Side-chain replacements in a minibinder against precorrin-2 dehydrogenase

The target was precorrin-2 dehydrogenase from Eubacteriales, possibly a single domain of it.

Target sequence: MENRVFPVFVPSDGKKVIIFGGGKIASRRVKSLMEFDFDVTVVSSSITEEIEKFADAGKLTYIDDRYAPAYIDDQFMVIACTDNREVNRSIGFIAKEQGCLVSVCDRLEECNFFFPAIAVNDEVTAGIVGSGKTHHITKRAAAEVRKIIEGKAY

Starting binder sequence: SELEKAKKRAKLIGEIEETLAKMEKVEEEKAATTDKKEKANADQVLGNLHEELDYTIDHLAKV

The two are predicted to dock like this:
């Protein structure tokens, strides 16, 4: 892998995460983030039932709105997963100008961080990222790690 | 009940079929180019579509 990335683990408590988008990708990101103590906000004109359940339970803040640059301020992490290429490009650009970490789901070169597959138990946190070339290899690696850490057979 | 479960399953199956069709189209576009940046972008799109597929399959299993 020519563009190898270095894994970094940070405390989550008190750190703000904003997600633009409310579809299936956003839902997977939210589910992973709920294992931690981030302050999560989702901005989207529509959301999945799964995101709605988290919002109703007070686990995240849902803002029923479209993206606007003013939503990006001092967040630790920004996730752009709308269905609009130009909106996602703008989010990536503004987030970098504001000094945020940003994952742009549909453009690798617009990211300055890569959202991992997560496995956690009471003692261990594991994150797995792939090169993006072979989804199957990354998924298999994550499944094996989860067997060890979470005790699930895959 | 049973009718609502059947409607939900049918909707999810349709979403799976749509995602598979998008993946096939992106694979064809990837195969048609020799540009490294275009290939990398196609791989990112395919990764997202795989995540969408996994999400939908997981939900179908719960119905």
């Amino acid at each position: 892998m020519e563009n190898r990335v270095f894994p970094v683990f940070v405390p989550s408590d008190g750190k703000k995460v904003i997600i633009f988008g409310g579809g299936k990708i956003a839902s997977r990101r939210v589910k992973s983030l709920m294992e931690f103590d981030f302050d999560v906000t989702v901005v989207s004109s529509s959301i999945t039932e799964e995101i709605e359940k988290f919002a109703d339970a007070g686990k995240l803040t849902y803002i029923d709105d479209r993206y606007a640059p003013a939503y990006i301020d001092d967040q630790f992490m920004v996730i752009a997963c709308t269905d609009n290429r130009e909106v996602n490009r703008s989010i990536g650009f503004i987030a970098k100008e504001q000094g945020c970490l940003v994952s742009v789901c549909d453009r690798l070169e617009e990211c300055n961080f890569f959202f991992p597959a997560i496995a956690v138990n009471d003692e261990v946190t594991a994150g797995i990222v792939g090169s993006g070339k072979t989804h199957h290899i990354t998924k298999r690696a994550a499944a094996e790690v989860r067997k060890i850490i979470e005790g699930k057979a895959y | 009940s049973e009718l609502e479960k059947a409607k939900k399953r049918a909707k999810l199956i349709g979403e799976i079929e749509e995602t598979l069709a998008k993946m096939e189209k992106v694979e064809e576009e990837k195969a048609a180019t020799t540009d490294k940046k275009e290939k990398a972008n196609a791989d990112q799109v395919l990764g997202n579509l795989h995540e969408e597929l996994d999400y939908t399959i997981d939900h179908l299993a719960k119905v």

All structures and effects on binding were predicted by computer, and none was measured.

The first variant was Q44L+H50D. Binder Q44 had hydrogen-bonded to the backbone of target C105 and lain along the C105–L108 loop, while binder H50 rested on target H135. The modelled interface improved, and this became the running best. L44 kept the loop contacts without the hydrogen bond, and D50 stayed against H135 while adding a salt bridge to target K139. Binder N41 also gained a bond to the target L108 backbone. The new charge pair plausibly helped, though neither replacement was tested alone.

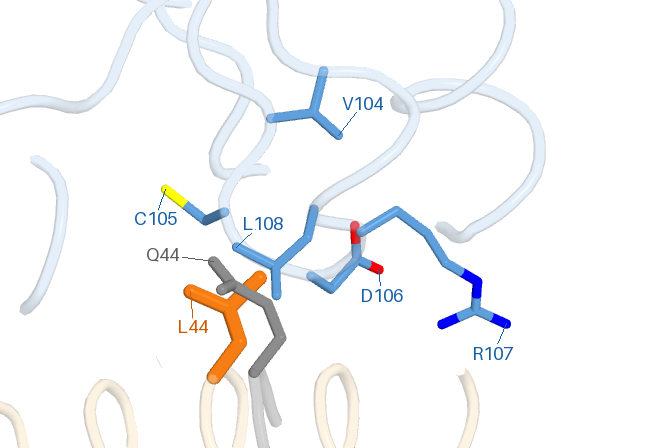
Q44L beside target V104–L108, with the old side chain gray, the new one orange and target residues blue. Only one of the repeated predictions is pictured each time, with dashes for its possible hydrogen bonds; only those that persist from model to model count as bonds in the text.

Next came A40L+L44R. Binder A40 had grazed target L108 and G132, and L44 lay on the target's C105–L108 loop. The modelled interface was essentially unchanged, so the running best stood. L40 reached target K133, and R44 hydrogen-bonded to the backbone of target V104 and C105. The cost of confining a flexible, charged side chain may have offset those bonds.

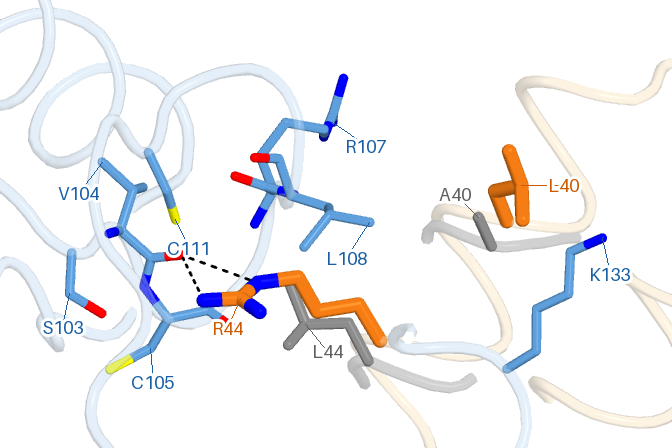
L44R and A40L with target V104, C105, R107, L108 and K133.

K11Q+D58E replaced two binder residues that had no lasting contact with the target. The pair improved the modelled interface and was carried forward. Q11 still made no steady contact, but E58 formed a salt bridge with target R28. Glutamate's extra methylene probably brought the charge within reach, although a contribution from K11Q could not be excluded.

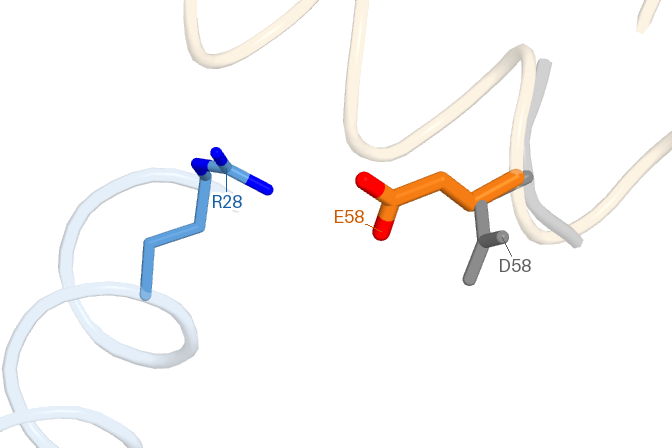
D58E with target R28.

In D50E+Y55W, the binder's aspartate had touched target H135 and paired with K139, and its tyrosine had lain against target K24, S27 and R28. The modelled interface deteriorated, and the variant was dropped. The binder's new glutamate kept the salt bridge, while W55 kept the tyrosine's partners and reached target T48 and the target's own E50. However, binder N48 lost a hydrogen bond to target R29, so the larger side chains may have disturbed the fit nearby.

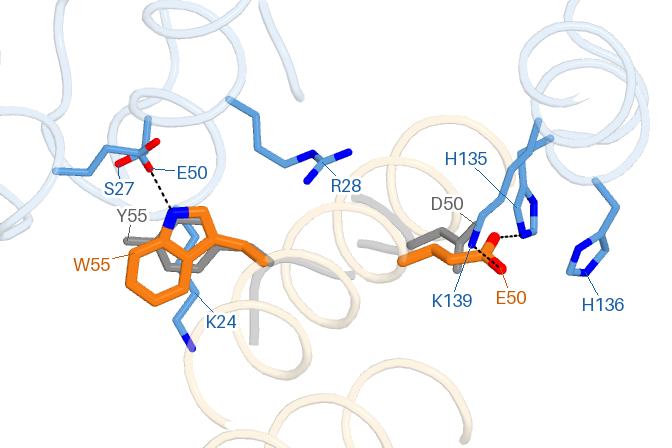
Y55W and D50E with target K24, S27, R28, E50, H135 and K139.

L44Y was tried alone, at a leucine that by then rested on target R107 and L108. The modelled interface improved, and Y44 joined the running best. The tyrosine hydrogen-bonded to the backbone of target V104 and nestled among V104, C105, R107, L108 and C111. A rigid ring with a polar group likely suited a site that offered both packing surface and exposed backbone.

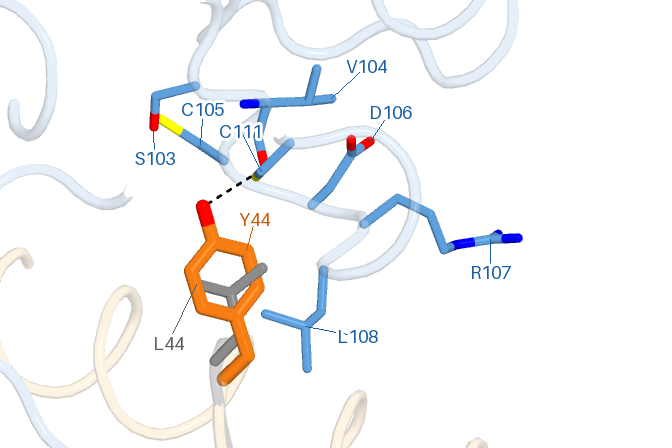
L44Y among target S103–L108 and C111.

N48F+E58W removed binder N48's hydrogen bonds to target R29 and the C105 backbone, along with E58's salt bridge to target R28. The modelled interface held about level, and neither replacement was kept. F48 settled against target I25 and C105, whereas W58 found no steady partner. New hydrophobic packing may have compensated for the lost polar contacts.

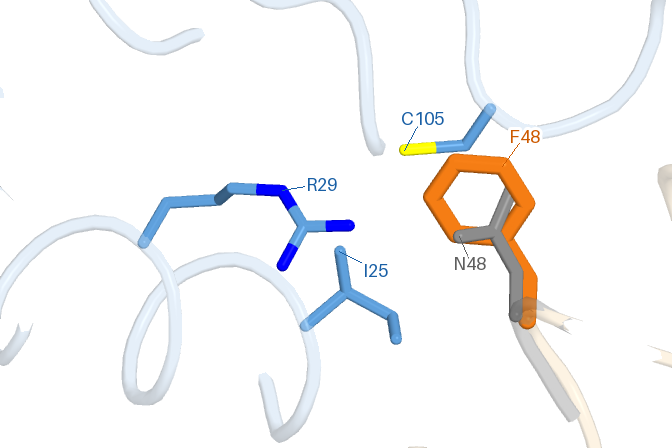
N48F with target I25, R29 and C105.

Y44H+D50Y replaced the tyrosine bonded to target V104 and the aspartate paired with target K139. Little changed in the quality of the modelled interface, and the running best was retained. H44 covered less surface but bonded to the backbone of target V104 and C105. Y50 touched target H135 without the salt bridge, and binder D54 gained a hydrogen bond to H135. The added bonds perhaps balanced the losses.

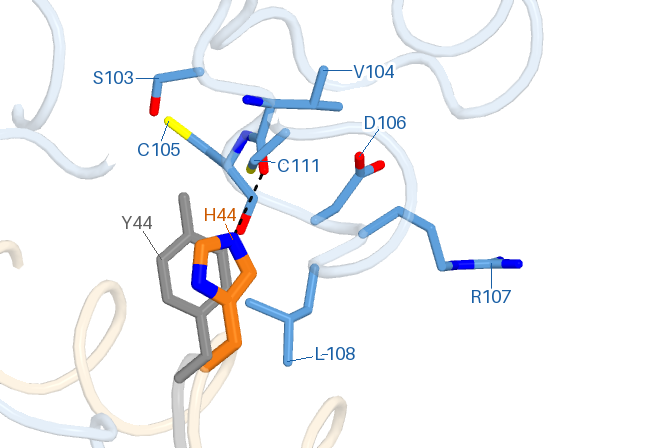
Y44H among target S103–L108 and C111.

E15A+E51R altered two binder glutamates: E15 had formed a salt bridge with target K24, and E51 with target R28 and R29. The modelled interface deteriorated sharply, and the pair was discarded. A15 only grazed K24, R51 put a positive charge near R29, and binder T56 lost its hydrogen bond to K24. This basic target helix probably needed acidic partners, though the damage could not be divided between the replacements.

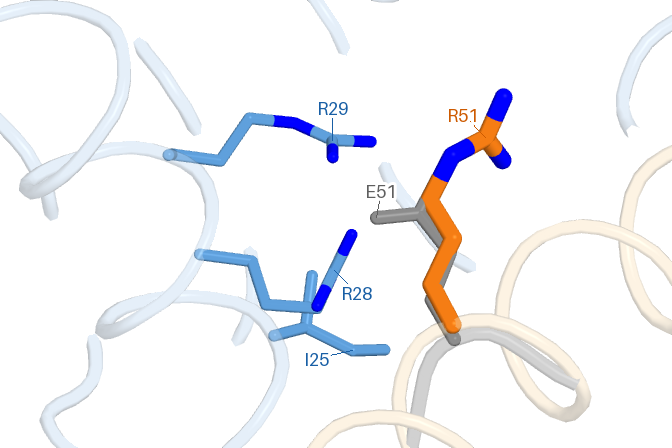
E51R with target I25, R28 and R29.

N41E+H59K followed. Binder N41 had leaned on target R107 and bonded to the L108 backbone, while H59 scarcely reached target E50. With the modelled interface about the same, the running best stayed. E41 bonded to the backbone of target L108 and E109 but sat near E109's negative charge, which may have cancelled any gain. K59 had no steady contact.

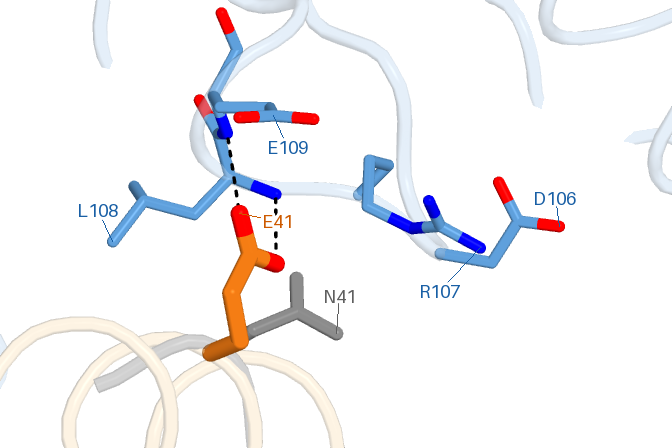
N41E beside target D106–E109.

A40L was then tried by itself, at an alanine that only brushed target L108. It made no appreciable difference to the modelled interface and was not kept. L40 merely skimmed target N3, L108 and G132, suggesting that the position lay too near the rim for extra bulk to matter.

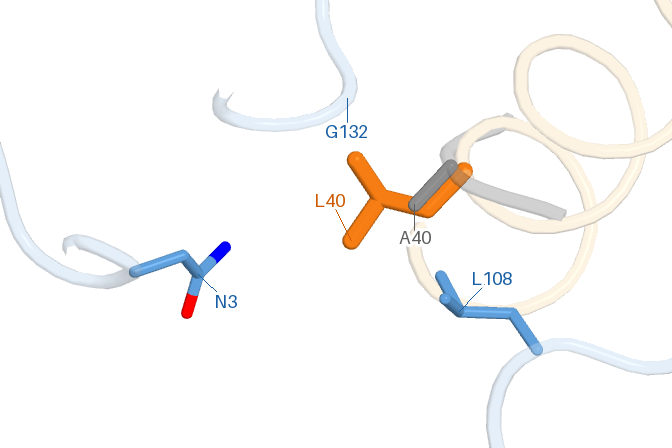
A40L with target N3, L108 and G132.

N41K+G47Y changed the asparagine at target R107 and L108, and a glycine in faint contact with target H135. This variant was set aside because the modelled interface deteriorated. K41 touched target E109 but lost the backbone bond, and Y47 lay against target H135, T138 and K139. Salt bridges from binder D50 to target K139 and from binder E51 to target R29 disappeared, so the ring may have crowded its neighbors.

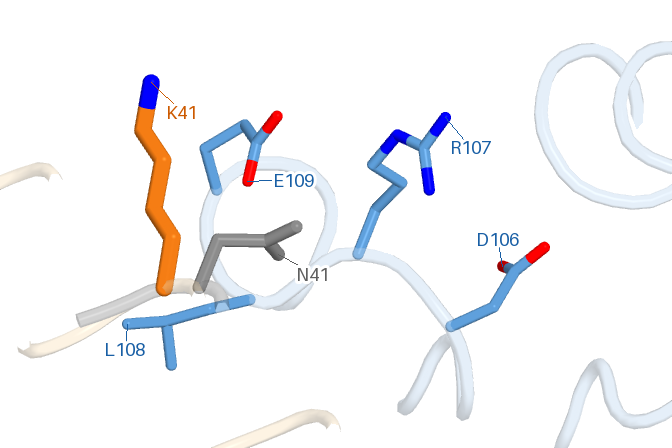
N41K beside target D106–E109.

E15Y+N41Y put tyrosines in place of the glutamate paired with target K24 and the asparagine bonded to the target L108 backbone. A large deterioration of the modelled interface followed, and the running best stood. Y15 hardly met K24, and Y41 only brushed target L108 and E109. The rings apparently gave up specific polar contacts without finding packing in return.

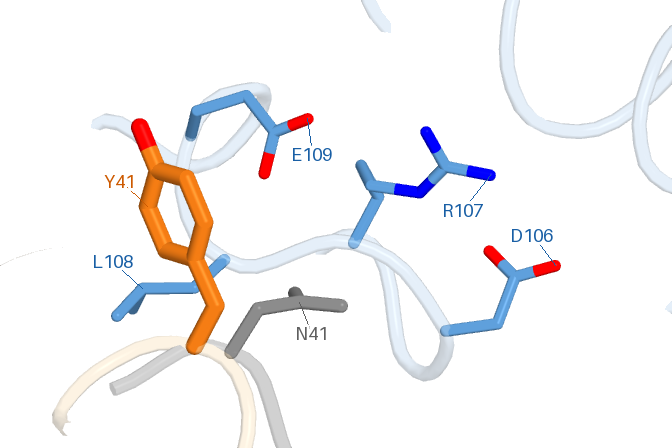
N41Y beside target D106–E109.

In N41Q+D43E, binder N41 again started from target R107 and L108, and D43 had lightly touched target G132, K133 and T134. The modelled interface neither improved nor deteriorated appreciably, and the pair was not adopted. Q41 bonded to the backbone of target D106 and L108, while E43 lay along target K133–H135 and hydrogen-bonded to H135. Binder V45 lost contact with target D106, but the contacts did not clearly explain the lack of gain.

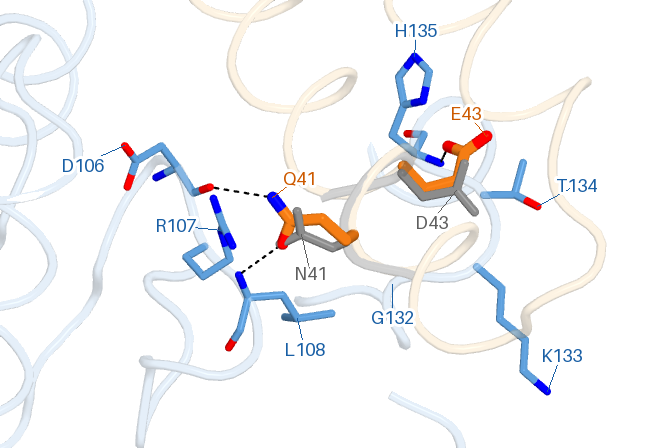
D43E and N41Q with target D106–L108 and G132–H135.

V45Y+G47Y enlarged a valine that rested on target D106 and the glycine near target H135. The modelled interface deteriorated, and both replacements were dropped. Y45 still touched D106, and Y47 met target H135 and T138. No lost contact explained the result, but this second setback involving G47Y suggested limited room at position 47.

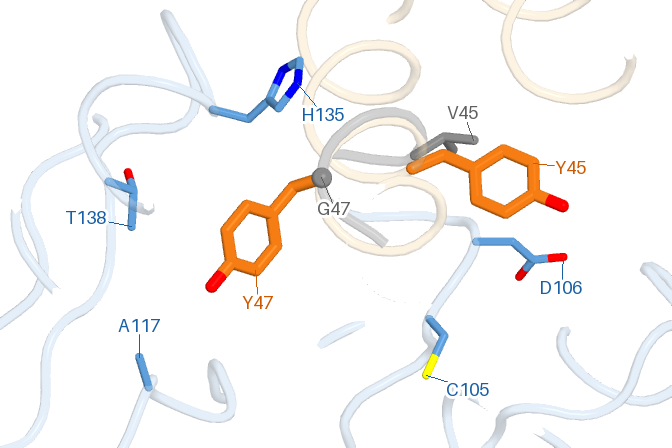
G47Y and V45Y with target C105, D106, A117, H135 and T138.

G47N+Y55D replaced the same glycine beside target H135 and the tyrosine lying across target K24, S27 and R28. The modelled interface deteriorated greatly, so the variant was rejected. N47 touched H135, and D55 formed a salt bridge with R28 but no longer covered K24 or S27. Binder E58 lost its own bridge to R28. The aspartate probably just took over an existing charge pairing at the cost of the ring's packing, though N47 may have shared the blame.

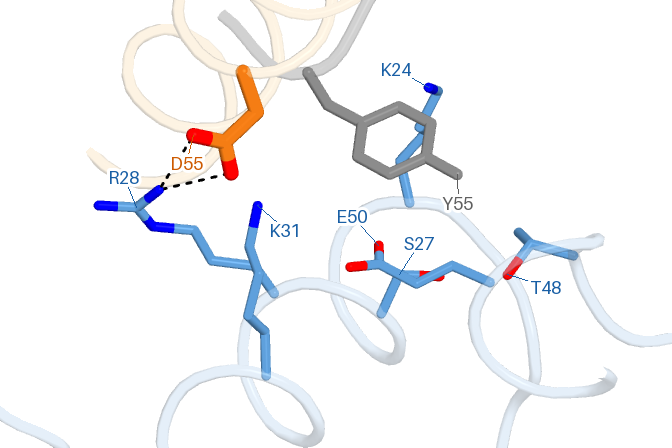
Y55D with target K24, S27, R28 and K31.

G47S changed only that glycine, with its slight contact to target H135. The modelled interface stayed much as it was, and the glycine was retained. S47 rested against H135, so a small side chain seemed to fit there without adding much.

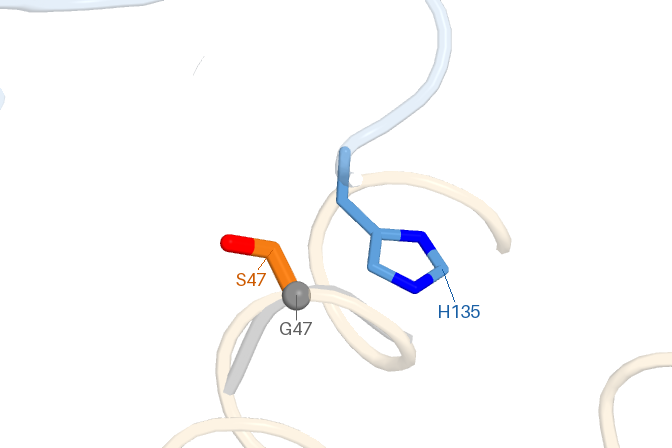
G47S with target H135.

The best design overall was the running best established by L44Y. It carried K11Q+Q44Y+H50D+D58E relative to the start, and its modelled interface was greatly improved and confidently predicted.

Final binder sequence: SELEKAKKRAQLIGEIEETLAKMEKVEEEKAATTDKKEKANADYVLGNLDEELDYTIEHLAKV

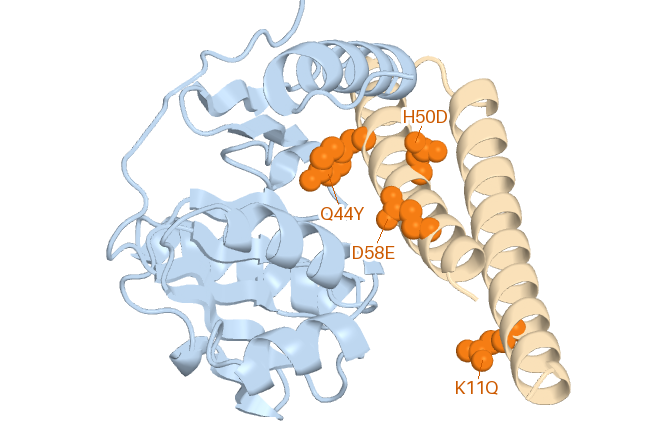
The final complex, with the target pale blue, the binder pale orange and side chains that differ from the start as orange spheres.

Overall, the predictions favored a binder that met this target's basic residues with acidic ones, mostly from its second helix. Binder E15 paired with target K24, E51 with target R28 and R29, E58 with target R28, and D50 and D54 with target K139. They also favored tyrosine at binder position 55, lying across target K24, S27 and R28, and a ring able to hydrogen-bond at position 44, beside target V104–L108. L44Y was the only improvement traced to a single replacement. Binder N41 and N48 added bonds to the target backbone, and position 41 tolerated glutamine or glutamate, which preserved such bonding.

The predictions disfavored variants that removed the charge of binder E15, reversed that of E51, put tyrosine at position 47, lost the backbone bond at position 41, or exchanged Y55 for aspartate or tryptophan. Each of these warnings came from paired replacements, so individual blame remained an inference. Added contacts often brought no predicted gain, particularly when existing salt bridges or hydrogen bonds were lost along the way.